# Nanobody variants against an Actinomycetes DNA-binding protein

The starting design was a 120-residue nanobody (VHH), modelled against a largely helical face of a DNA-binding protein from Actinomycetes.

Target sequence: MTTTVIARKWHTTAEVAQMLGYGLSKTKMLVLTGEIRSIKDGRNRRILPRWVDEYVERLAREAEEQWSA

Starting nanobody: QVQLVESGGGMVQPGGSLRLSCAASGFTISSYDMSWVRRAPGKGPEWVSTIIGRLGSIDYADSVKGRFTISRDNAKNTLYLQMNSLKPEDTALYYCAKVNLGGDDDDGYWGQGTQVTVSS

Folding the sequences together gives this model.
Amino acid sequence: MTTTVIARKWHTTAEVAQMLGYGLSKTKMLVLTGEIRSIKDGRNRRILPRWVDEYVERLAREAEEQWSA
Amino acid sequence: QVQLVESGGGMVQPGGSLRLSCAASGFTISSYDMSWVRRAPGKGPEWVSTIIGRLGSIDYADSVKGRFTISRDNAKNTLYLQMNSLKPEDTALYYCAKVNLGGDDDDGYWGQGTQVTVSS
């Protein structure tokens, strides 16, 4: 049996909310402000996995700066 | 036609308070998630707070928790942001935003903003 694994290229805003443990409306606002990068494809927002990682890494860096202050 | 008009901004000293208003027309605010967003000088927009639809559940950015309170008056179709214990870093242009309850098919709608300046 041959199984083809296709890596997802995009996440939806709802998927990102689940990944972060956030409410959907908070996540929508973070996307709309550009705090989480996205592109608009017609009526849908699409988010690369690495753009979510960039957001998380920024939060972590800011927290680490507070520890050092 | 959807319209959001923010007001109530001004100059205030650190430790002071202001209450912002956002008068909505063209839709019923209790049917949508409503948010406050701010833009500080030289920075990109920052999410501040959201009040969720008909249930009225509320969330805040960590930077404002305990100091800011989002609320609404559905009879006046108006959203509020009570800002207490203001700090210089709260200086920004504050916008209210309408967030659709459905999927990703709407980017939301913003008002023109009201300026808040916290300075000695």
């Amino acid at each position: 049996m041959t199984t083809t694994v296709i890596a997802r290229k995009w996440h939806t805003t709802a998927e990102v909310a689940q990944m972060l443990g956030y409410g959907l409306s908070k996540t929508k606002m973070l996307v709309l402000t550009g705090e989480i990068r996205s592109i608009k494809d017609g009526r849908n927002r699409r988010i690369l996995p690495r753009w979510v990682d960039e957001y998380v890494e920024r939060l972590a860096r800011e927290a680490e700066e507070q520890w050092s202050a | 036609q959807v319209q959001l008009v923010e007001s109530g901004g001004g100059m205030v000293q650190p430790g002071g308070s202001l209450r912002l208003s956002c008068a909505a027309s063209g839709f019923t605010i209790s049917s949508y998630d409503m948010s406050w967003v701010r833009r500080a000088p030289g920075k990109g927009p920052e999410w501040v707070s959201t009040i969720i639809g008909r249930l009225g559940s509320i969330d805040y950015a960590d930077s404002v928790k305990g100091r800011f309170t989002i609320s609404r008056d559905n009879a006046k179709n108006t959203l509020y942001l009570q800002m207490n214990s203001l700090k210089p870093e709260d200086t920004a242009l504050y916008y209210c935003a309408k967030v659709n309850l459905g999927g990703d098919d709407d980017d939301g709608y913003w008002g023109q903003g009201t300026q808040v300046t916290v300075s000695s």

The binder's framework lay against a target helix, with W47 on K26, M29 and L30, W110 on M29, and V37 and P45 on T33. In CDR1, D33 hydrogen-bonded to target S25, while an acidic stretch of CDR3 reached target T13, K40, R43 and R45. Numbering is sequential along each chain and follows no antibody scheme.

All structures and changes in binding were computed, not measured. Each mutant was made from, and compared with, the best design so far, called the template.

## 1. Positions 52, 104 and 106

This mutant swapped I to D at position 52, D to G at position 104 and D to F at position 106. I52 in CDR2 had grazed target S25. In CDR3, D104 had met target T13, N44 and R45, and D106 had brushed R43.

The prediction was favorable, and the mutant became the template. D52 hydrogen-bonded to S25, G104 made no lasting contact, and F106 settled among target T13, K28, V31, L32 and R45. The ring plausibly buried nonpolar surface there, though no swap was tested alone.

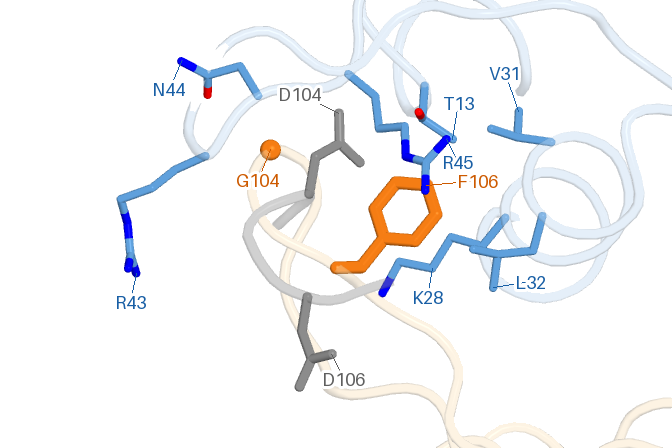
D to F at 106 and D to G at 104, with old side chains gray, new ones orange, and target residues including T13, K28, V31, L32 and R45 blue. Dashes in these pictures mark polar contacts in a single prediction; a bond that most other predictions lack is treated as absent in the text.

## 2. Positions 33 and 104

The swaps were D to E at position 33 and G to L at position 104. D33 had a hydrogen bond to target S25 and a salt bridge to K28; G104 had no regular partner.

The mutant was predicted to underperform the template by far, and it had no reliable pose. The longer acid may have overshot its partners, or leucine may have suited its polar surroundings poorly.

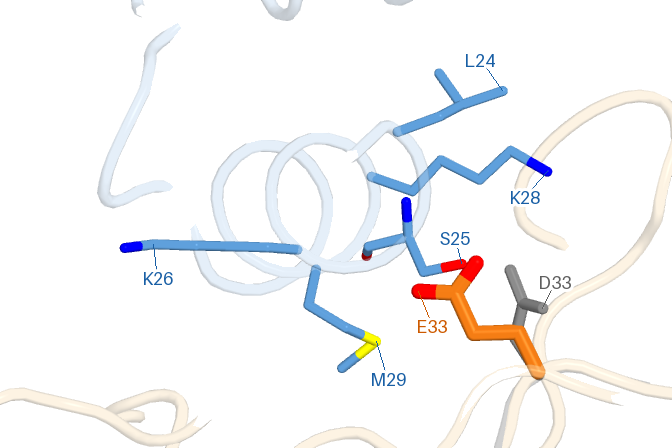
D to E at 33, laid onto the template's pose near target S25 and K28.

## 3. Positions 52, 59 and 106

This mutant combined D to I at position 52, D to G at position 59 and F to M at position 106. D52 had bonded to target S25, D59 had skimmed K26, and F106 had covered the patch around V31.

Modelling suggested that the swaps greatly hindered recognition. M106 kept target K28, V31 and R45 but missed T13 and L32, and binder positions 33 and 52 both lost their hydrogen bonds to S25. These losses probably outweighed gains such as a salt bridge from binder D62 to target K26.

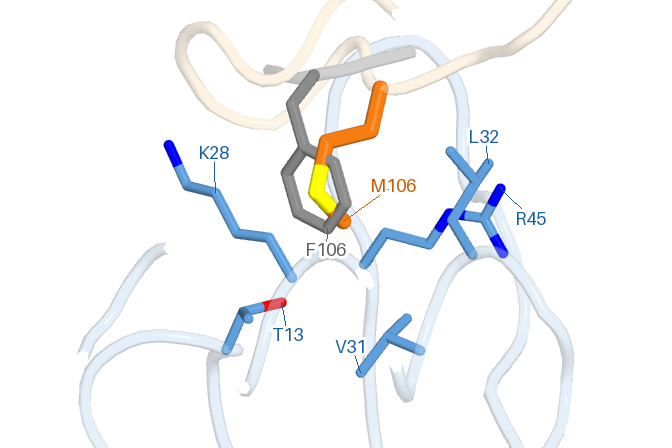
F to M at 106, with target T13, K28, V31, L32 and R45.

## 4. Position 99

The only swap was V to Q at position 99, where the CDR3 valine had rested on target L32.

Against the template, the variant was expected to bind far more weakly. Q99 reached target L32 and R45, but the binder sat in a different pose. A longer, polar side chain probably fitted badly against this nonpolar part of the helix.

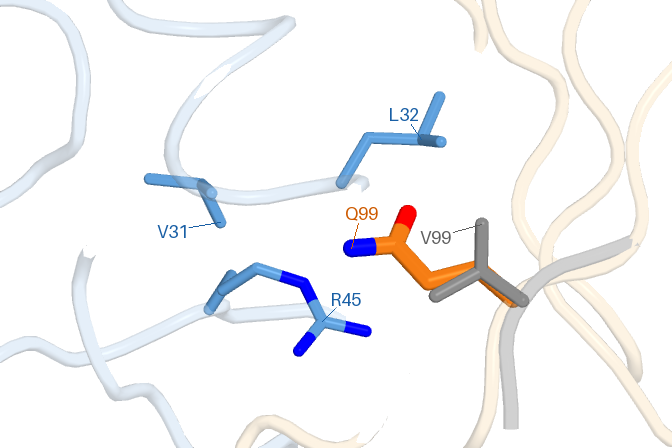
V to Q at 99 near target V31, L32 and R45, with the old binder laid onto the new pose.

## 5. Positions 59, 101 and 107

The swaps were D to Y at position 59, L to Q at position 101 and D to N at position 107. D59 and L101 had lightly touched target K26 and K28, respectively, while D107 had formed salt bridges with K40 and R45.

The computed effect was strongly unfavorable, and no convincing pose emerged. Neutralizing D107 was a likely cause, although the other swaps could have contributed.

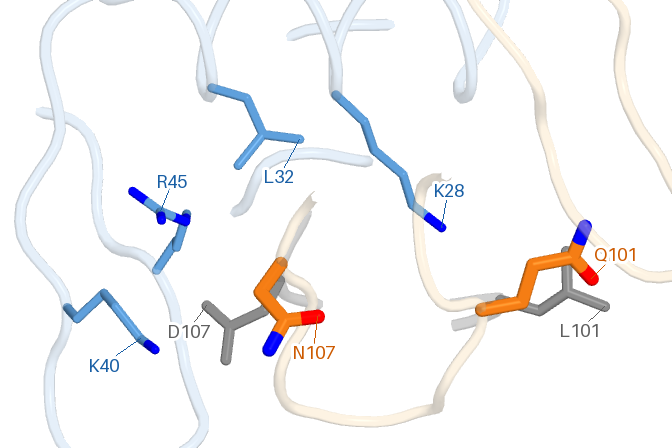
D to N at 107 and L to Q at 101, with target K28, L32, K40 and R45.

## 6. Position 105

This mutant swapped D to Y at position 105 in CDR3, where the aspartate had lain against target R43.

The binder carrying tyrosine fell far short of the template in predicted binding and could not be placed with confidence. An acid may have been a better match for this positively charged part of the target.

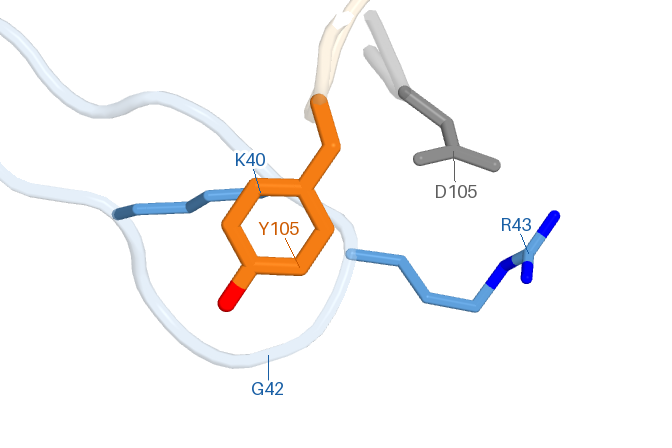
D to Y at 105, laid onto the template's pose beside target K40, G42 and R43.

## 7. Positions 31, 105 and 107

Here S to R at position 31 joined D to G at position 105 and D to N at position 107. S31 in CDR1 had no stable contact, D105 had leaned on target R43, and D107 had paired with K40 and R45.

The model indicated much poorer recognition, with no dependable pose. Removing two acids and adding an arginine probably eroded the attraction to the target's basic patch.

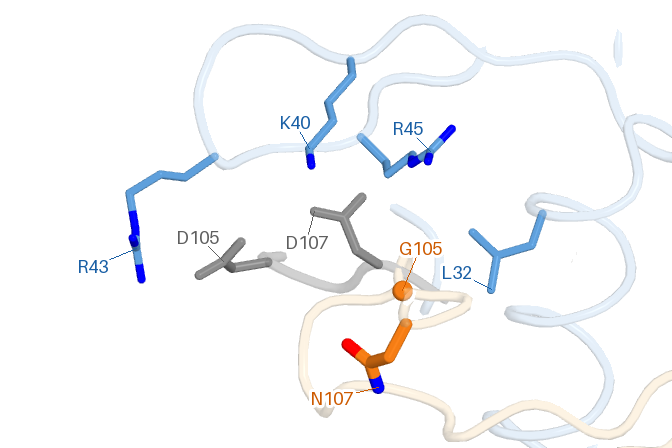
D to G at 105 and D to N at 107, laid onto the template's pose near target K40, R43 and R45.

## 8. Positions 33, 103 and 107

The swaps were D to S at position 33, G to L at position 103 and D to E at position 107. D33 had engaged target S25 and K28, G103 had grazed K28, and D107 had bridged K40 and R45.

Predicted binding was far weaker than the template's, and the pose was unresolved. Losing the charge at 33 or lengthening the acid at 107 may have mattered, but neither could be separated from the leucine's effect.

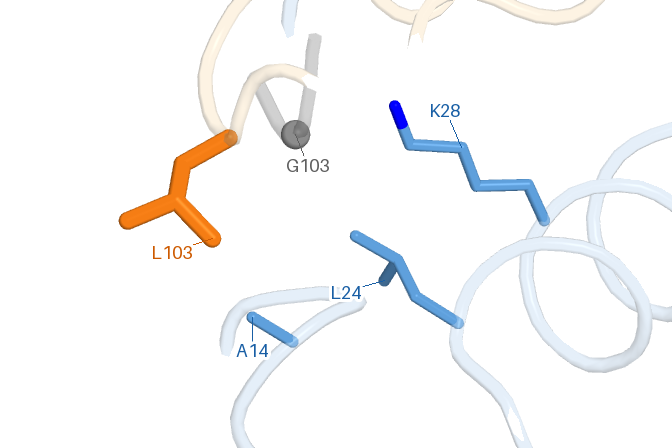
G to L at 103, with target A14, L24 and K28.

## 9. Position 108

The single swap was G to D at position 108, a CDR3 site that had just reached target L32.

The prediction was unfavorable. D108 found no lasting partner, and the hydrogen bonds from binder D52 to target S25 and binder G102 to target K28 disappeared, although binder D59 gained a salt bridge to K26. Adding a side chain may have shifted how the loop sat.

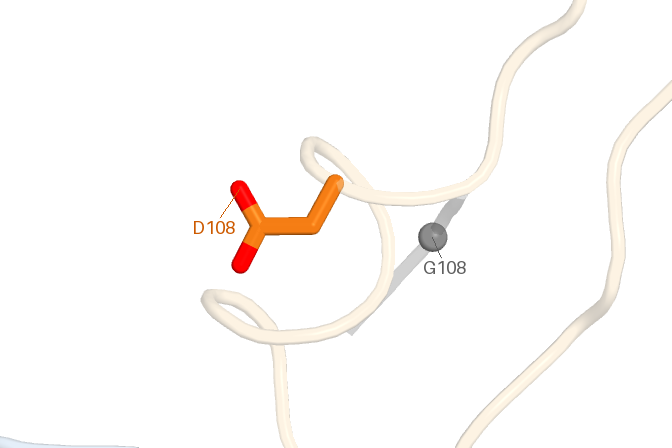
G to D at 108, with the old binder laid onto the new pose and no target residue near enough to draw.

## 10. Positions 105 and 108

This mutant paired D to W at position 105 with G to L at position 108. D105 had rested on target R43, and G108 had brushed L32.

It underperformed the template in modelled binding. W105 contacted target K40 and R43, and L108 met M29 and L32, but binder D52, V99 and N100 lost contacts with the target helix. The new packing apparently came at the expense of the existing fit.

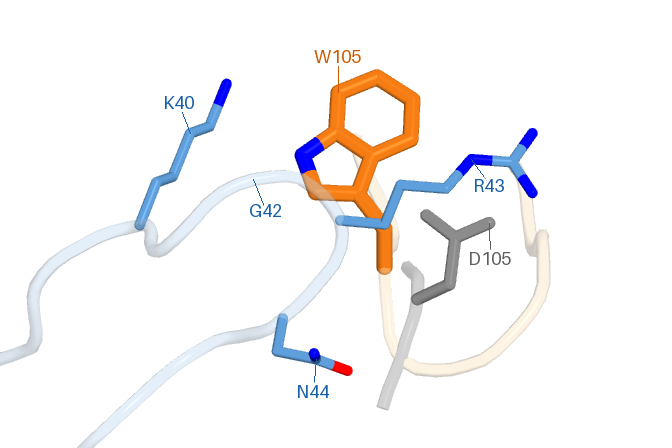
D to W at 105, with target K40, G42, R43 and N44.

## 11. Positions 50 and 104

The swaps were T to M at position 50 and G to W at position 104. T50 in CDR2 had sat against target S25, while G104 had no persistent contact.

Modelling suggested severely impaired recognition and gave no trustworthy pose. Both swaps put large nonpolar groups near polar target residues, and either might have disturbed the fit.

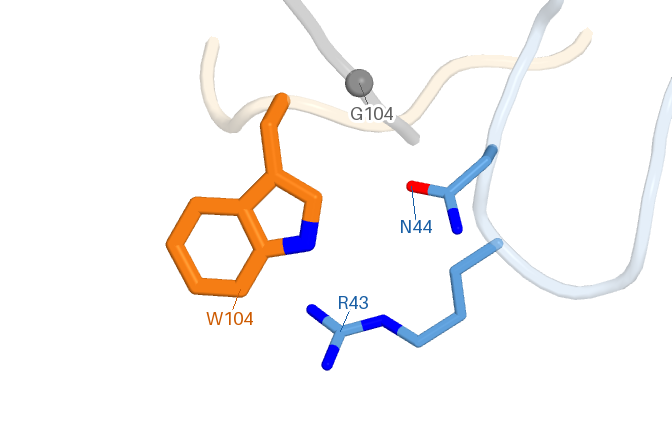
G to W at 104, with target R43 and N44.

## 12. Positions 52, 99 and 106

This mutant carried D to I at position 52, V to F at position 99 and F to D at position 106. D52 had bonded to target S25, V99 had touched L32, and F106 had covered the patch around V31.

The variant was expected to bind much more weakly than the template, and its placement was uncertain. The starting design had held a pose with I52 and D106, so crowding by F99, or the absence of D104, may have compounded the loss of the ring at 106.

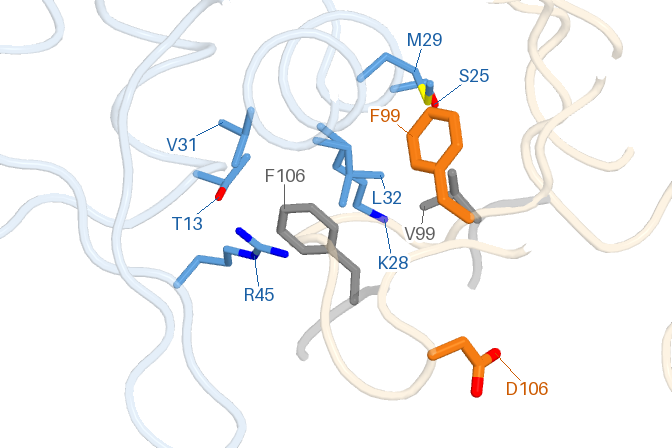
F to D at 106 and V to F at 99, laid onto the template's pose near target K28, M29, V31 and L32.

## 13. Position 104

The lone swap was G to V at position 104, where glycine had made no sustained contact.

The computed result was highly unfavorable, with no credible pose. A branched, nonpolar side chain may have strained the loop while offering nothing to nearby polar groups, in keeping with the leucine and tryptophan mutants at this site.

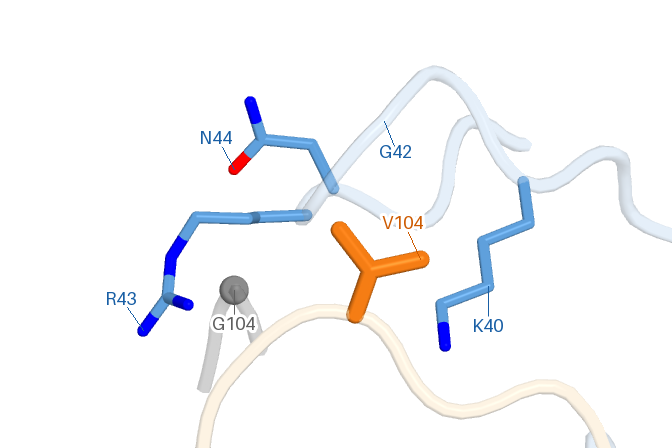
G to V at 104, laid onto the template's pose near target K40, G42, R43 and N44.

## 14. Position 104

This mutant swapped G to D at position 104, replacing the unengaged glycine with the starting residue.

It outperformed the template in predicted binding and took its place. D104 lay against target T12 and hydrogen-bonded to the backbone and side chain of T13. The site therefore seemed to reward a small hydrogen-bond acceptor, and mutant 1 had evidently improved despite its glycine.

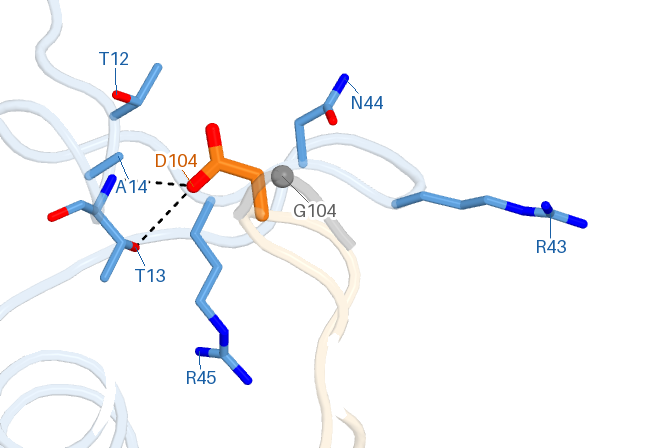
G to D at 104, with target T12, T13, A14 and R43 to R45.

## 15. Position 106

The swap was F to Q at position 106, whose ring had contacted target T13, K28, V31, L32 and R45.

The model pointed to a large loss of recognition. Q106 left the patch and only skimmed target R43, and binder D104 slipped off target T12. This single swap suggested that the ring both covered nonpolar surface and steadied the neighboring loop.

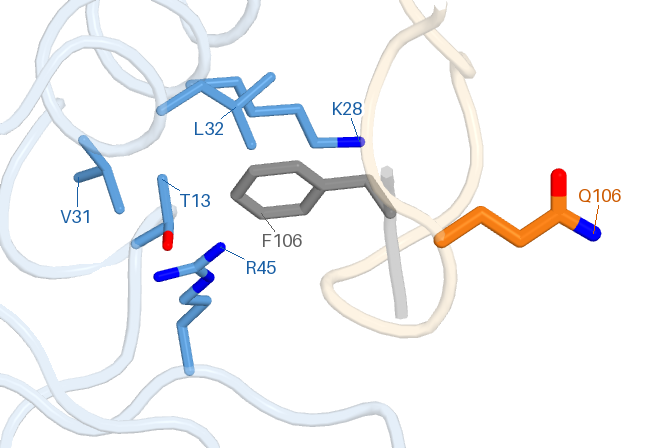
F to Q at 106, with target T13, K28, V31, L32 and R45.

## 16. Position 52

This mutant swapped D to K at position 52, where aspartate had hydrogen-bonded to target S25.

The variant was predicted to bind more weakly than the template. K52 still bonded to S25, but binder D33 lost its links to target S25 and K28, and binder T50 also left S25. The long, positive side chain probably unsettled this polar cluster more than new contacts elsewhere could offset.

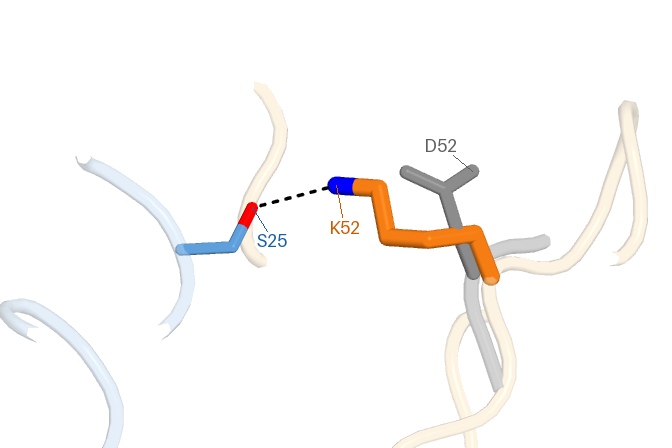
D to K at 52 beside target S25, with the old binder laid onto the new pose.

## 17. Positions 104 and 107

The swaps were D to N at position 104 and D to M at position 107. D104 had engaged target T12 and T13, and D107 had paired with K40 and R45.

The prediction was sharply unfavorable, leaving no clear pose. Asparagine can still hydrogen-bond, whereas methionine cannot form salt bridges, so 107 was the likelier cause, though this was not isolated.

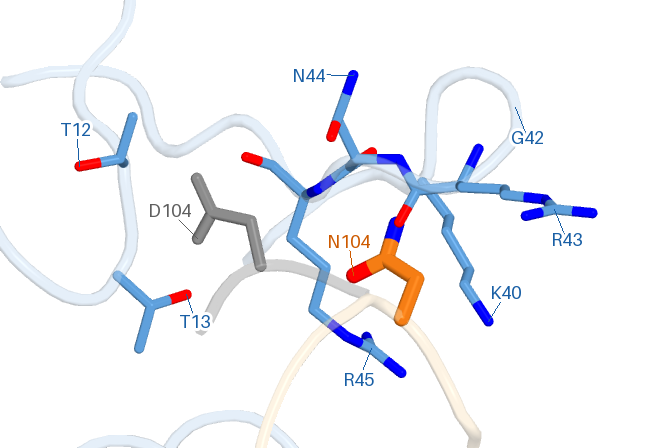
D to N at 104, laid onto the template's pose near target T12, T13 and R43 to R45.

## 18. Positions 103 and 106

This mutant combined G to I at position 103 with F to W at position 106. G103 had grazed target T13 and K28, and F106 had occupied the patch around V31.

It surpassed the template in modelled binding and was carried forward. I103 reached target L24. W106 kept the phenylalanine's partners and added a hydrogen bond to target T13 and a backbone-to-backbone one to R43. Either swap, or both, may have outweighed losses that included the salt bridge from binder D33 to target K28.

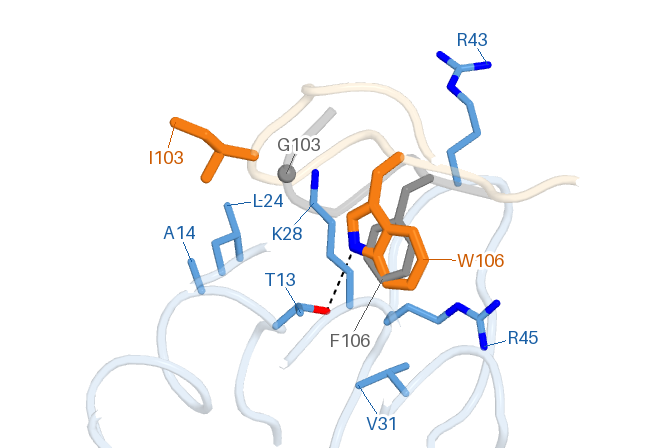
F to W at 106 and G to I at 103, with target T13, L24, K28, V31, R43 and R45.

## 19. Positions 35, 99 and 101

The swaps were S to R at position 35, V to L at position 99 and L to G at position 101. S35 in CDR1 had sat on target M29, V99 had pressed against K28, and L101 had brushed K28.

Modelling suggested far poorer recognition, without a settled pose. Arginine or leucine may have crowded the target helix, or glycine may have loosened CDR3.

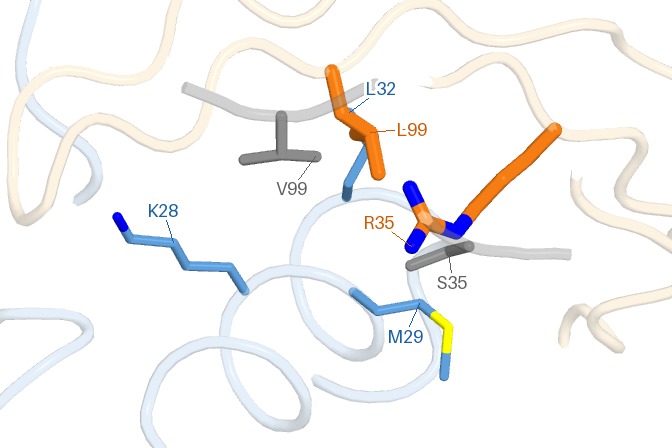
V to L at 99 and S to R at 35, with target K28, M29 and L32.

## The resulting design and the target's preferences

Mutant 18 was the best overall, with predicted binding far better than the start's and a moderately confident interface. Its net swaps were I to D at position 52, G to I at position 103 and D to W at position 106.

Final sequence: QVQLVESGGGMVQPGGSLRLSCAASGFTISSYDMSWVRRAPGKGPEWVSTIDGRLGSIDYADSVKGRFTISRDNAKNTLYLQMNSLKPEDTALYYCAKVNLGIDDWDGYWGQGTQVTVSS

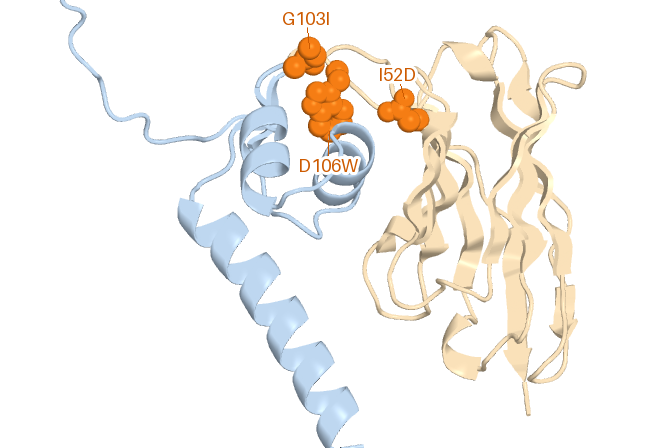
The whole final complex, with the target pale blue, the binder pale orange and side chains that differ from the start as orange spheres.

The predictions favored an aromatic residue at binder position 106, covering target V31, L32 and the nonpolar parts of T13, K28 and R45. Tryptophan did best, though it was tried only alongside I103 on target L24. Around that ring they favored aspartates, with binder D105 by target R43 and D107 by K40, although 107 was never changed alone. Aspartate also beat glycine at 104, even though its bonds to target T13 were not among the final contacts.

Along the target helix, the preferred binder kept D33 and D52 bonded to S25, a compact valine at 99, and the nonpolar framework residues V37, P45, W47 and W110, which were never varied. Single swaps argued against glutamine at 99 or 106, valine at 104, tyrosine at 105, lysine at 52 and aspartate at 108. Overall, the predictions favored an aromatic anchor flanked by short acids, with the polar contacts at target S25 left intact.